The binder covers a broad surface of a bacterial N-acetyltransferase. It takes in strands bearing charged and aromatic side chains, a stretch where small hydrophobic residues lie beside exposed backbone, and an aromatic patch formed by a loop and a helix.

Target sequence: MKFGNVNIRPFTENDILNKVRWINDCENNKFLHYELPLDEDKTRAWFHKNKDRADRYDAIIEYDRNPVGVIGLLSIVDGRAEYYITLGESRYRGKGIARDASILLLKYAFDELDLLEVYLYTEVDNIPAQKLFEKCGFVKHRLDKNSAVNRGTLVDRFYYSITASEFRENSKGK

The starting design is a 63-residue minibinder: SLVEILKKLVFSDAFRLKNRDEQRKELIKEFQYLYEQAKGNPKLQKELIEEFEKIQFELFGDQ

Backbone model:
Amino acid sequence: MKFGNVNIRPFTENDILNKVRWINDCENNKFLHYELPLDEDKTRAWFHKNKDRADRYDAIIEYDRNPVGVIGLLSIVDGRAEYYITLGESRYRGKGIARDASILLLKYAFDELDLLEVYLYTEVDNIPAQKLFEKCGFVKHRLDKNSAVNRGTLVDRFYYSITASEFRENSKGK
Amino acid sequence: SLVEILKKLVFSDAFRLKNRDEQRKELIKEFQYLYEQAKGNPKLQKELIEEFEKIQFELFGDQ
């Protein structure tokens, strides 16, 4: 799937080294809730065990054919899924890549998978991510106090979602 | 102990049959209840936080 210079494609075994490097980078992982550090061999084993699951979609963000991050859907059930994104290459930030990749993922979720709603949770201190989600048309619905632990500390999170109807209405204004 | 109550939730058959989103919501609700019950006991609250983080990785820790 393409949108200008941005493409998303399915995650493959050849992407594991990049994923491990990107997630383990301290510039990328402050607000990520992985058990860090990721281990290449454990990640490879997990990939092989889970690659055929129908309840998730894991993708690579490409910019001018260069892999630059991961994006996807988790917990695809009952017409809903959880969204995630991580840009791994800091030199590509500020170029609208994450927004364009998110629009491509949402098109896939609503047009190909026929989902009704896509949602996410993000830490209240993750301001850049909140700005991204709002630019993509996600709506902030609530504050969930003490709803996760990150590095031994309780954190508050915002819950965002976007419905298929909201996404299609936003697309009419383009 | 309050930590054991949290562990028993996630090992129950009813909990394990739920999807990821339902499990996450139920875990958060039970943790918040137990955390409030431990008010005034910082050592116990820290133990609850540590167990909550372990459970997060066991249930939702994708690689």

It meets the target mainly through helix 3, helix 4 and its C-terminal tail. All structures and binding effects described here are computed, and none has been measured.

The first variant carries N19T, E51A, Q56N and Q63R, and predicted binding is greatly reduced relative to the start. In helix 4, binder Gln56 rests against target Ala148 and Val149 and hydrogen-bonds to the latter's backbone, contacts the shorter asparagine loses. In the tail, binder Arg63 trades target Thr43 and Trp46 for Tyr34, Leu74 and Tyr84. Lost reach at position 56 may contribute, though no substitution is isolated.

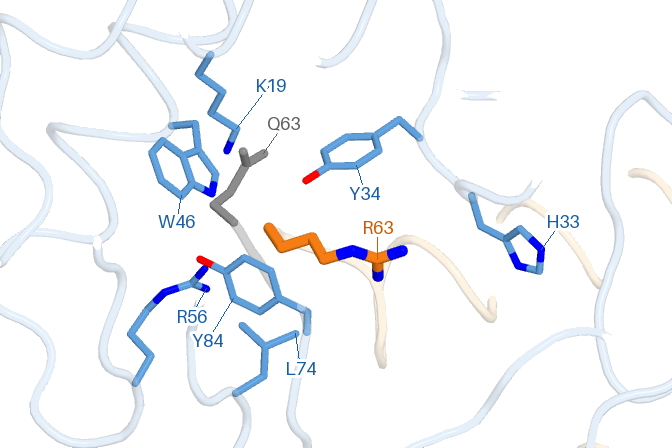
Q63R near target Tyr34, Trp46, Leu74 and Tyr84, with the old binder laid onto the new pose, the old side chain gray, the new orange and target residues blue. Here and below, any dashes link polar atoms that lie close in one sampled model; the text follows the consensus of the predictions, so the two can differ.

Combining D21Y, F31I, Q56D and D62Q is strongly disfavored by the calculation. Binder Asp21 in helix 3 and Asp62 in the tail give up salt bridges to target Arg80 and Arg56, respectively, although the new glutamine still hydrogen-bonds to Arg56. Binder Asp56 finds no stable partner, and the pose shifts. Removing acids that face arginines plausibly costs charge complementarity.

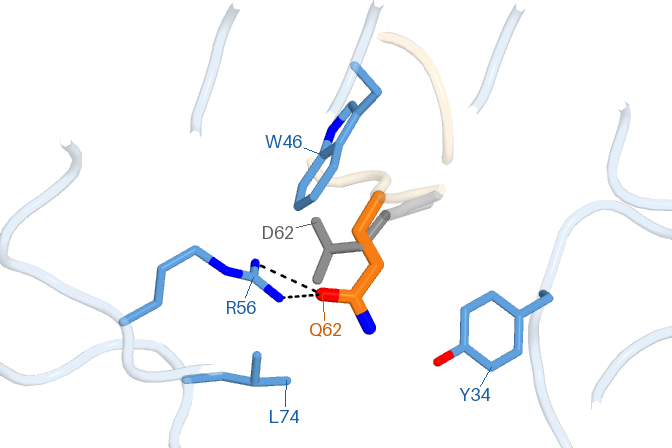
D62Q beside target Trp46 and Arg56.

The helix 3 pair R24Q and I28T is expected to reduce affinity. Binder Arg24 forms a salt bridge with target Glu82, where glutamine offers only a neutral hydrogen bond. Binder Thr28 keeps isoleucine's contact with target Ser147 and adds a bond to its backbone, apparently too little compensation. The starting design remains the current lead.

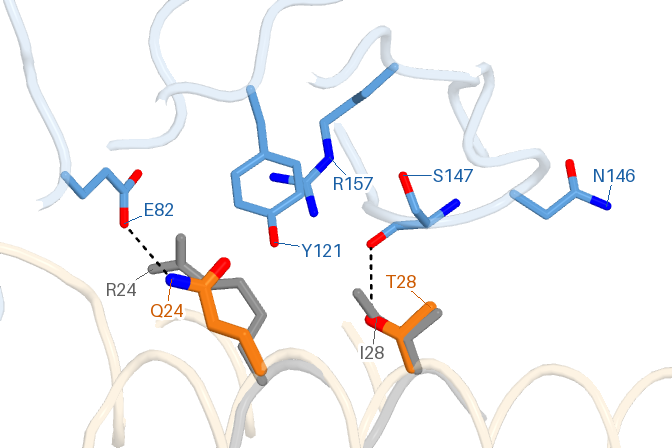
R24Q and I28T with target Glu82, Ser147 and Arg157.

With R24Q, K25Q, I28T and Q32N together, predicted binding is improved. Binder Gln24 now hydrogen-bonds to both target Glu82 and Arg157 and lies against Tyr121. K25Q removes a positive charge near target Arg80, while binder Asn32, like the glutamine before it, bonds to target Lys145 and Asn146. Comparison with the preceding variant credits K25Q and Q32N jointly, perhaps through relief of repulsion. All four substitutions pass into the current lead.

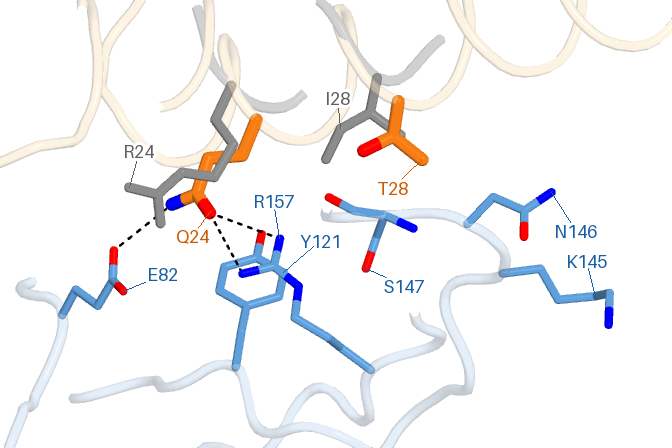
R24Q and I28T among target Glu82, Tyr121, Ser147 and Arg157.

The set D21W, Q25N, T28S and I49F is predicted to be highly deleterious. Binder Trp21 lies against target Arg80, Tyr119 and Tyr159 but cannot replace aspartate's salt bridge. Binder Ser28 loses the bond to the target Ser147 backbone. In helix 4, binder Phe49 touches more of the target than isoleucine does, yet nearby Glu53 loses its hydrogen bonds. Added bulk seems a poor exchange for matched polar groups.

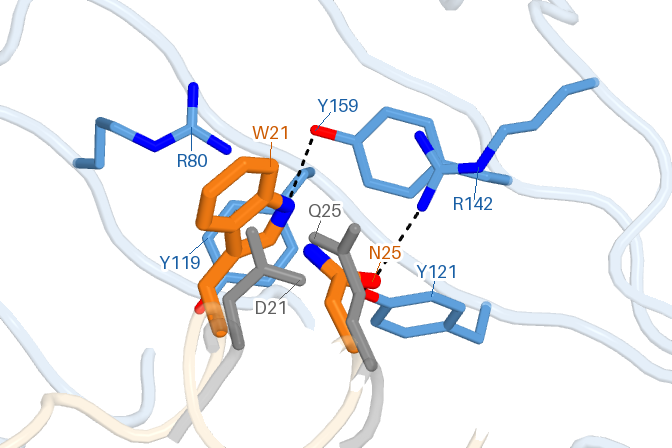
D21W and Q25N with target Arg80, Tyr119, Tyr121, Arg142 and Tyr159.

A variant bearing N32T and F57N is much less likely to bind, by the model. Binder Thr32 only grazes target Lys145 and Asn146, to which asparagine hydrogen-bonds. In helix 4, replacing binder Phe57 preserves contact with target Glu35 but forfeits Tyr34. Either the missing amide or the missing aromatic contact could be responsible.

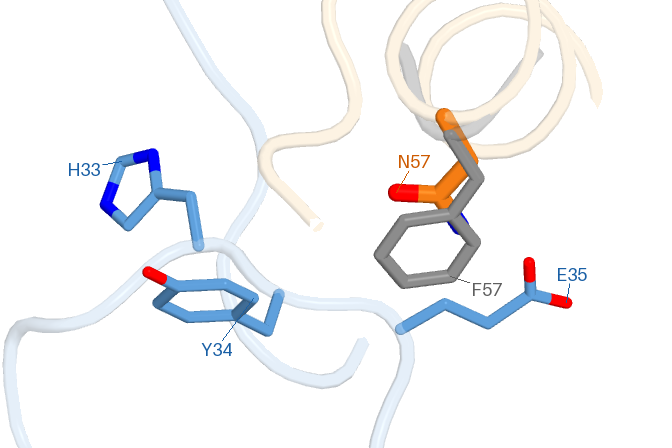
F57N beside target His33, Tyr34 and Glu35.

Introducing Q56M and F57D is expected to reduce affinity sharply. Binder Met56 lacks the amide that bonds to the target Val149 backbone. Binder Asp57 loses the ring's contacts with target Tyr34 and Glu35, and a carboxylate is probably a poor neighbor for that glutamate.

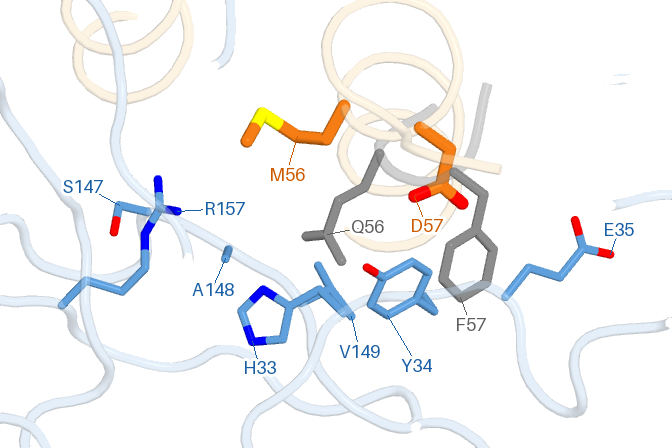
Q56M and F57D with target Tyr34, Glu35, Ala148 and Val149.

For R20K, D21A, Q24M and E53M, predicted binding is greatly reduced. In helix 3, binder positions 20 and 21 lose their salt bridges to target Glu82 and Arg80, respectively. The methionines stay against target Tyr121 and Val149 but make none of the former hydrogen bonds. This suggests that nonpolar contact alone serves these sites poorly.

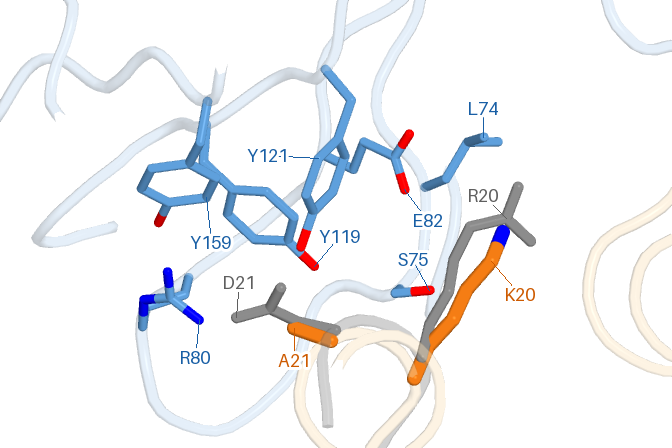
D21A and R20K near target Ser75, Arg80, Glu82 and Tyr119.

The helix 4 substitutions I49P and F52E are heavily disfavored by the calculation. In the current lead, binder Ile49 and Phe52 both cover target Val149 and Leu154. The variant cannot be placed reliably, so its contacts are unknown. Proline may disrupt the helix, and glutamate would bring charge to a hydrophobic patch.

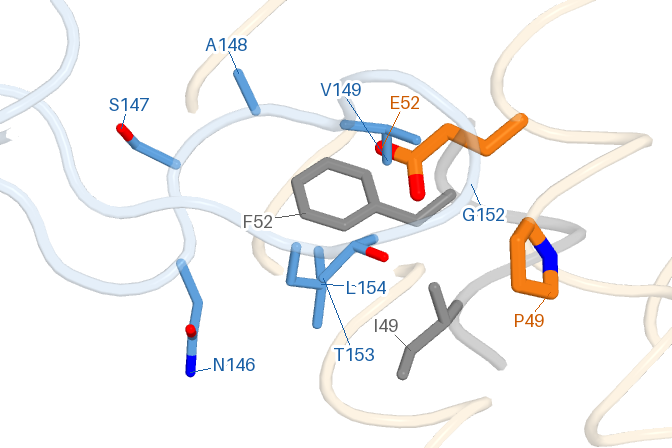
F52E and I49P with target Ala148, Val149 and Leu154.

Pairing Q56H with Q63R is expected to enhance affinity. Binder His56 stays against target Ala148 and hydrogen-bonds to the backbone of Ser147 instead of Val149. Where binder Gln63 lies on target Thr43 and Trp46, arginine extends along target Tyr34, Leu74 and Tyr84, a surface that may suit its long chain and flat guanidinium. Q63R also occurs in the disfavored first variant, so it does not guarantee a gain. Both substitutions join the current lead.

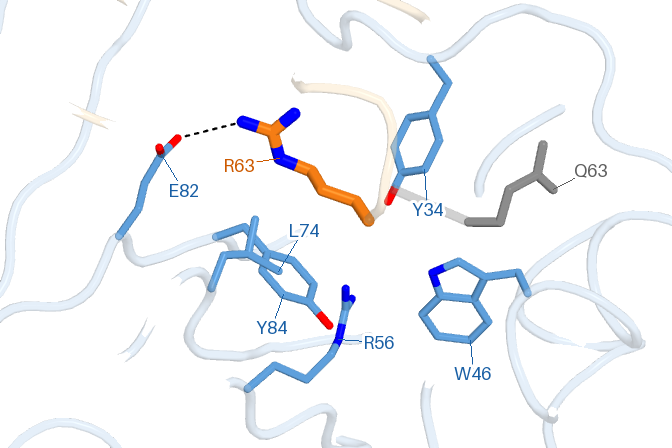
Q63R near target Tyr34, Leu74 and Tyr84, with the old binder superposed on the new pose.

Together, I49V and D62A are predicted to be deleterious. Binder Val49 retains isoleucine's partners, target Val149 and Leu154. Binder Ala62 loses the salt bridge to target Arg56 and moves to target His33 and Tyr34, while binder Arg63 leaves its tyrosine partners. The aspartate may therefore help position the tail.

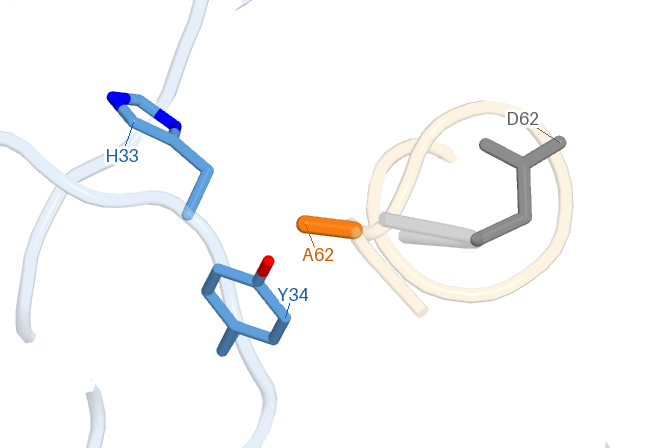
D62A beside target His33 and Tyr34, with the old binder superposed on the new pose.

With Q24I, F52I, E53H and R63N, the design is less likely to bind, by the model. Binder Ile24 cannot hydrogen-bond to target Glu82 and Arg157, and binder Ile52 keeps only target Val149 from the ring's wider footprint. The pose shifts, with binder His53 reaching target His33 and Tyr34, and binder Asn63 bonding to target Arg56. These gains apparently fail to offset the losses.

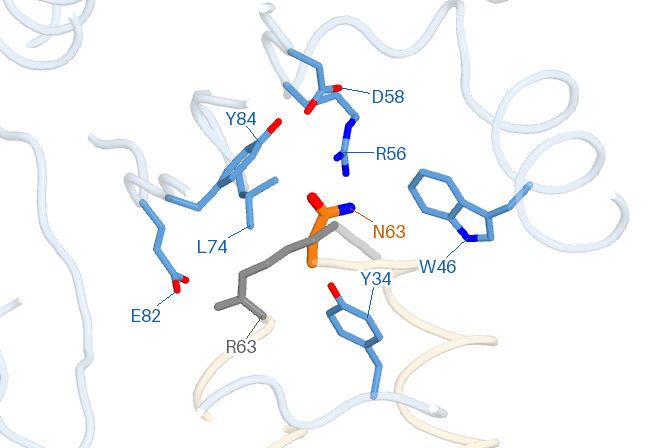
R63N among target Tyr34, Arg56, Leu74 and Tyr84.

The combination N19P, Q24K, H56L and R63Q leaves predicted binding greatly reduced. Binder Lys24 forms a salt bridge with target Glu82 but puts positive charge beside Arg157, formerly a hydrogen-bond partner. Binder Leu56 loses the bond to the target Ser147 backbone, and binder Gln63 withdraws from the tyrosines to target Trp46. Binder loop position 19 remains marginal, so the other changes seem likelier causes.

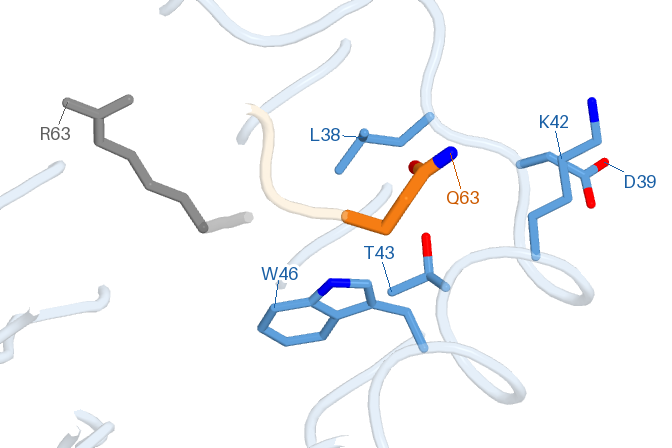
R63Q near target Thr43 and Trp46, with the old binder superposed on the new pose.

A variant with I49V and R63Y is strongly disfavored by the calculation. Valine again keeps the same hydrophobic partners. Binder Tyr63 turns to target Leu38 and Thr43, abandoning arginine's packing site and the backbone bonds to target Lys19 and Trp46. The rearranged tail is the more visible explanation, although a cost from the smaller valine cannot be excluded.

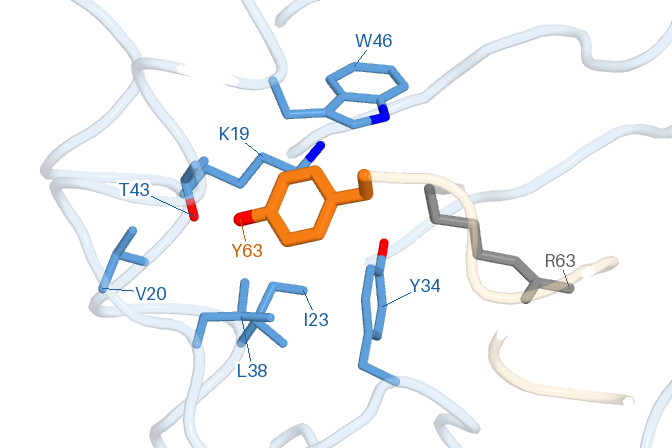
R63Y near target Lys19, Leu38, Thr43 and Trp46, with the old binder superposed on the new pose.

Making N32T, I49M, H56Q and F57M is expected to reduce affinity substantially. Binder Thr32 again loses the bonds to target Lys145 and Asn146, and binder Asp21 exchanges target Arg80 for Arg142. The helix 4 replacements keep or extend their predecessors' contacts, so any cost there is not explained by contacts alone.

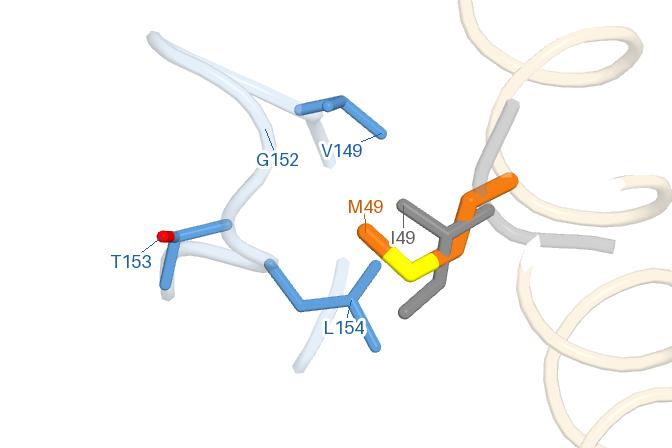
I49M with target Val149, Thr153 and Leu154.

The substitutions R20Y, N32L, E53Y and F57A are predicted to be severely deleterious. They remove side chains that form a salt bridge with target Glu82, hydrogen-bond to target Lys145, Asn146 and Arg151, and lie against target Tyr34. No dependable arrangement of the complex emerges, so the loss cannot be traced to any one contact.

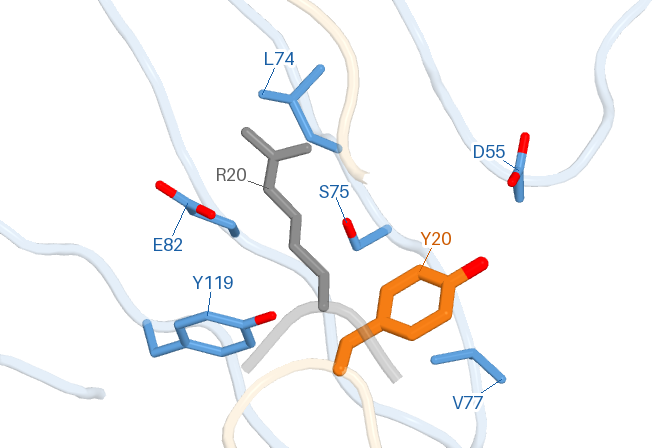
R20Y with target Leu74, Ser75 and Glu82.

The best design overall carries R24Q, K25Q, I28T, Q32N, Q56H and Q63R, and its predicted binding is greatly improved over the start, with a confidently modelled interface.

Its sequence is: SLVEILKKLVFSDAFRLKNRDEQQQELTKEFNYLYEQAKGNPKLQKELIEEFEKIHFELFGDR

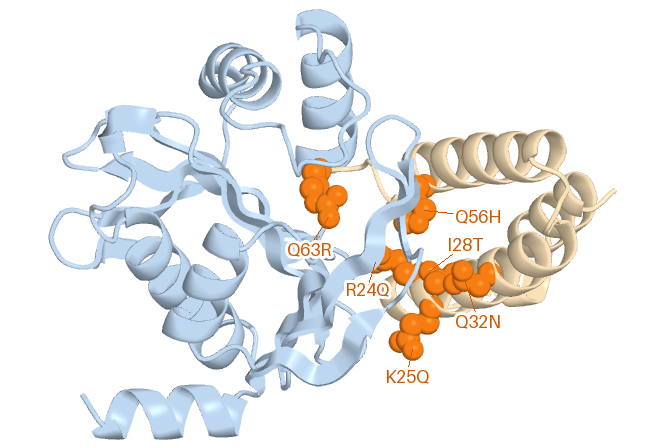
The whole final complex, with the target pale blue, the binder pale orange and side chains that differ from the start as orange spheres.

Because the substitutions come in groups, preferences at single positions are inferences. Along binder helix 3, the predictions favor matched polarity: Arg20 for target Glu82, Asp21 for target Arg80, and neutral amides at 24 and 25, where positive charges would approach target arginines. They also favor binder Thr28 against target Ser147, and binder Asn32 for hydrogen bonds to target Lys145 and Asn146.

On binder helix 4, the predictions favor hydrophobic Ile49 and Phe52 over target Val149 and Leu154, flanked by binder Phe31 and Tyr35 from helix 3. Binder Glu53 and His56 supply hydrogen bonds to the target backbone, and Phe57 offers a ring to target Tyr34. The favored tail pairs binder Asp62 with target Arg56 and lays binder Arg63 across target Tyr34, Leu74 and Tyr84. The calculations argue against trading polar partners for bulk, shortening position 56, removing the rings at 52 and 57, or bringing proline and charge into the hydrophobic patch.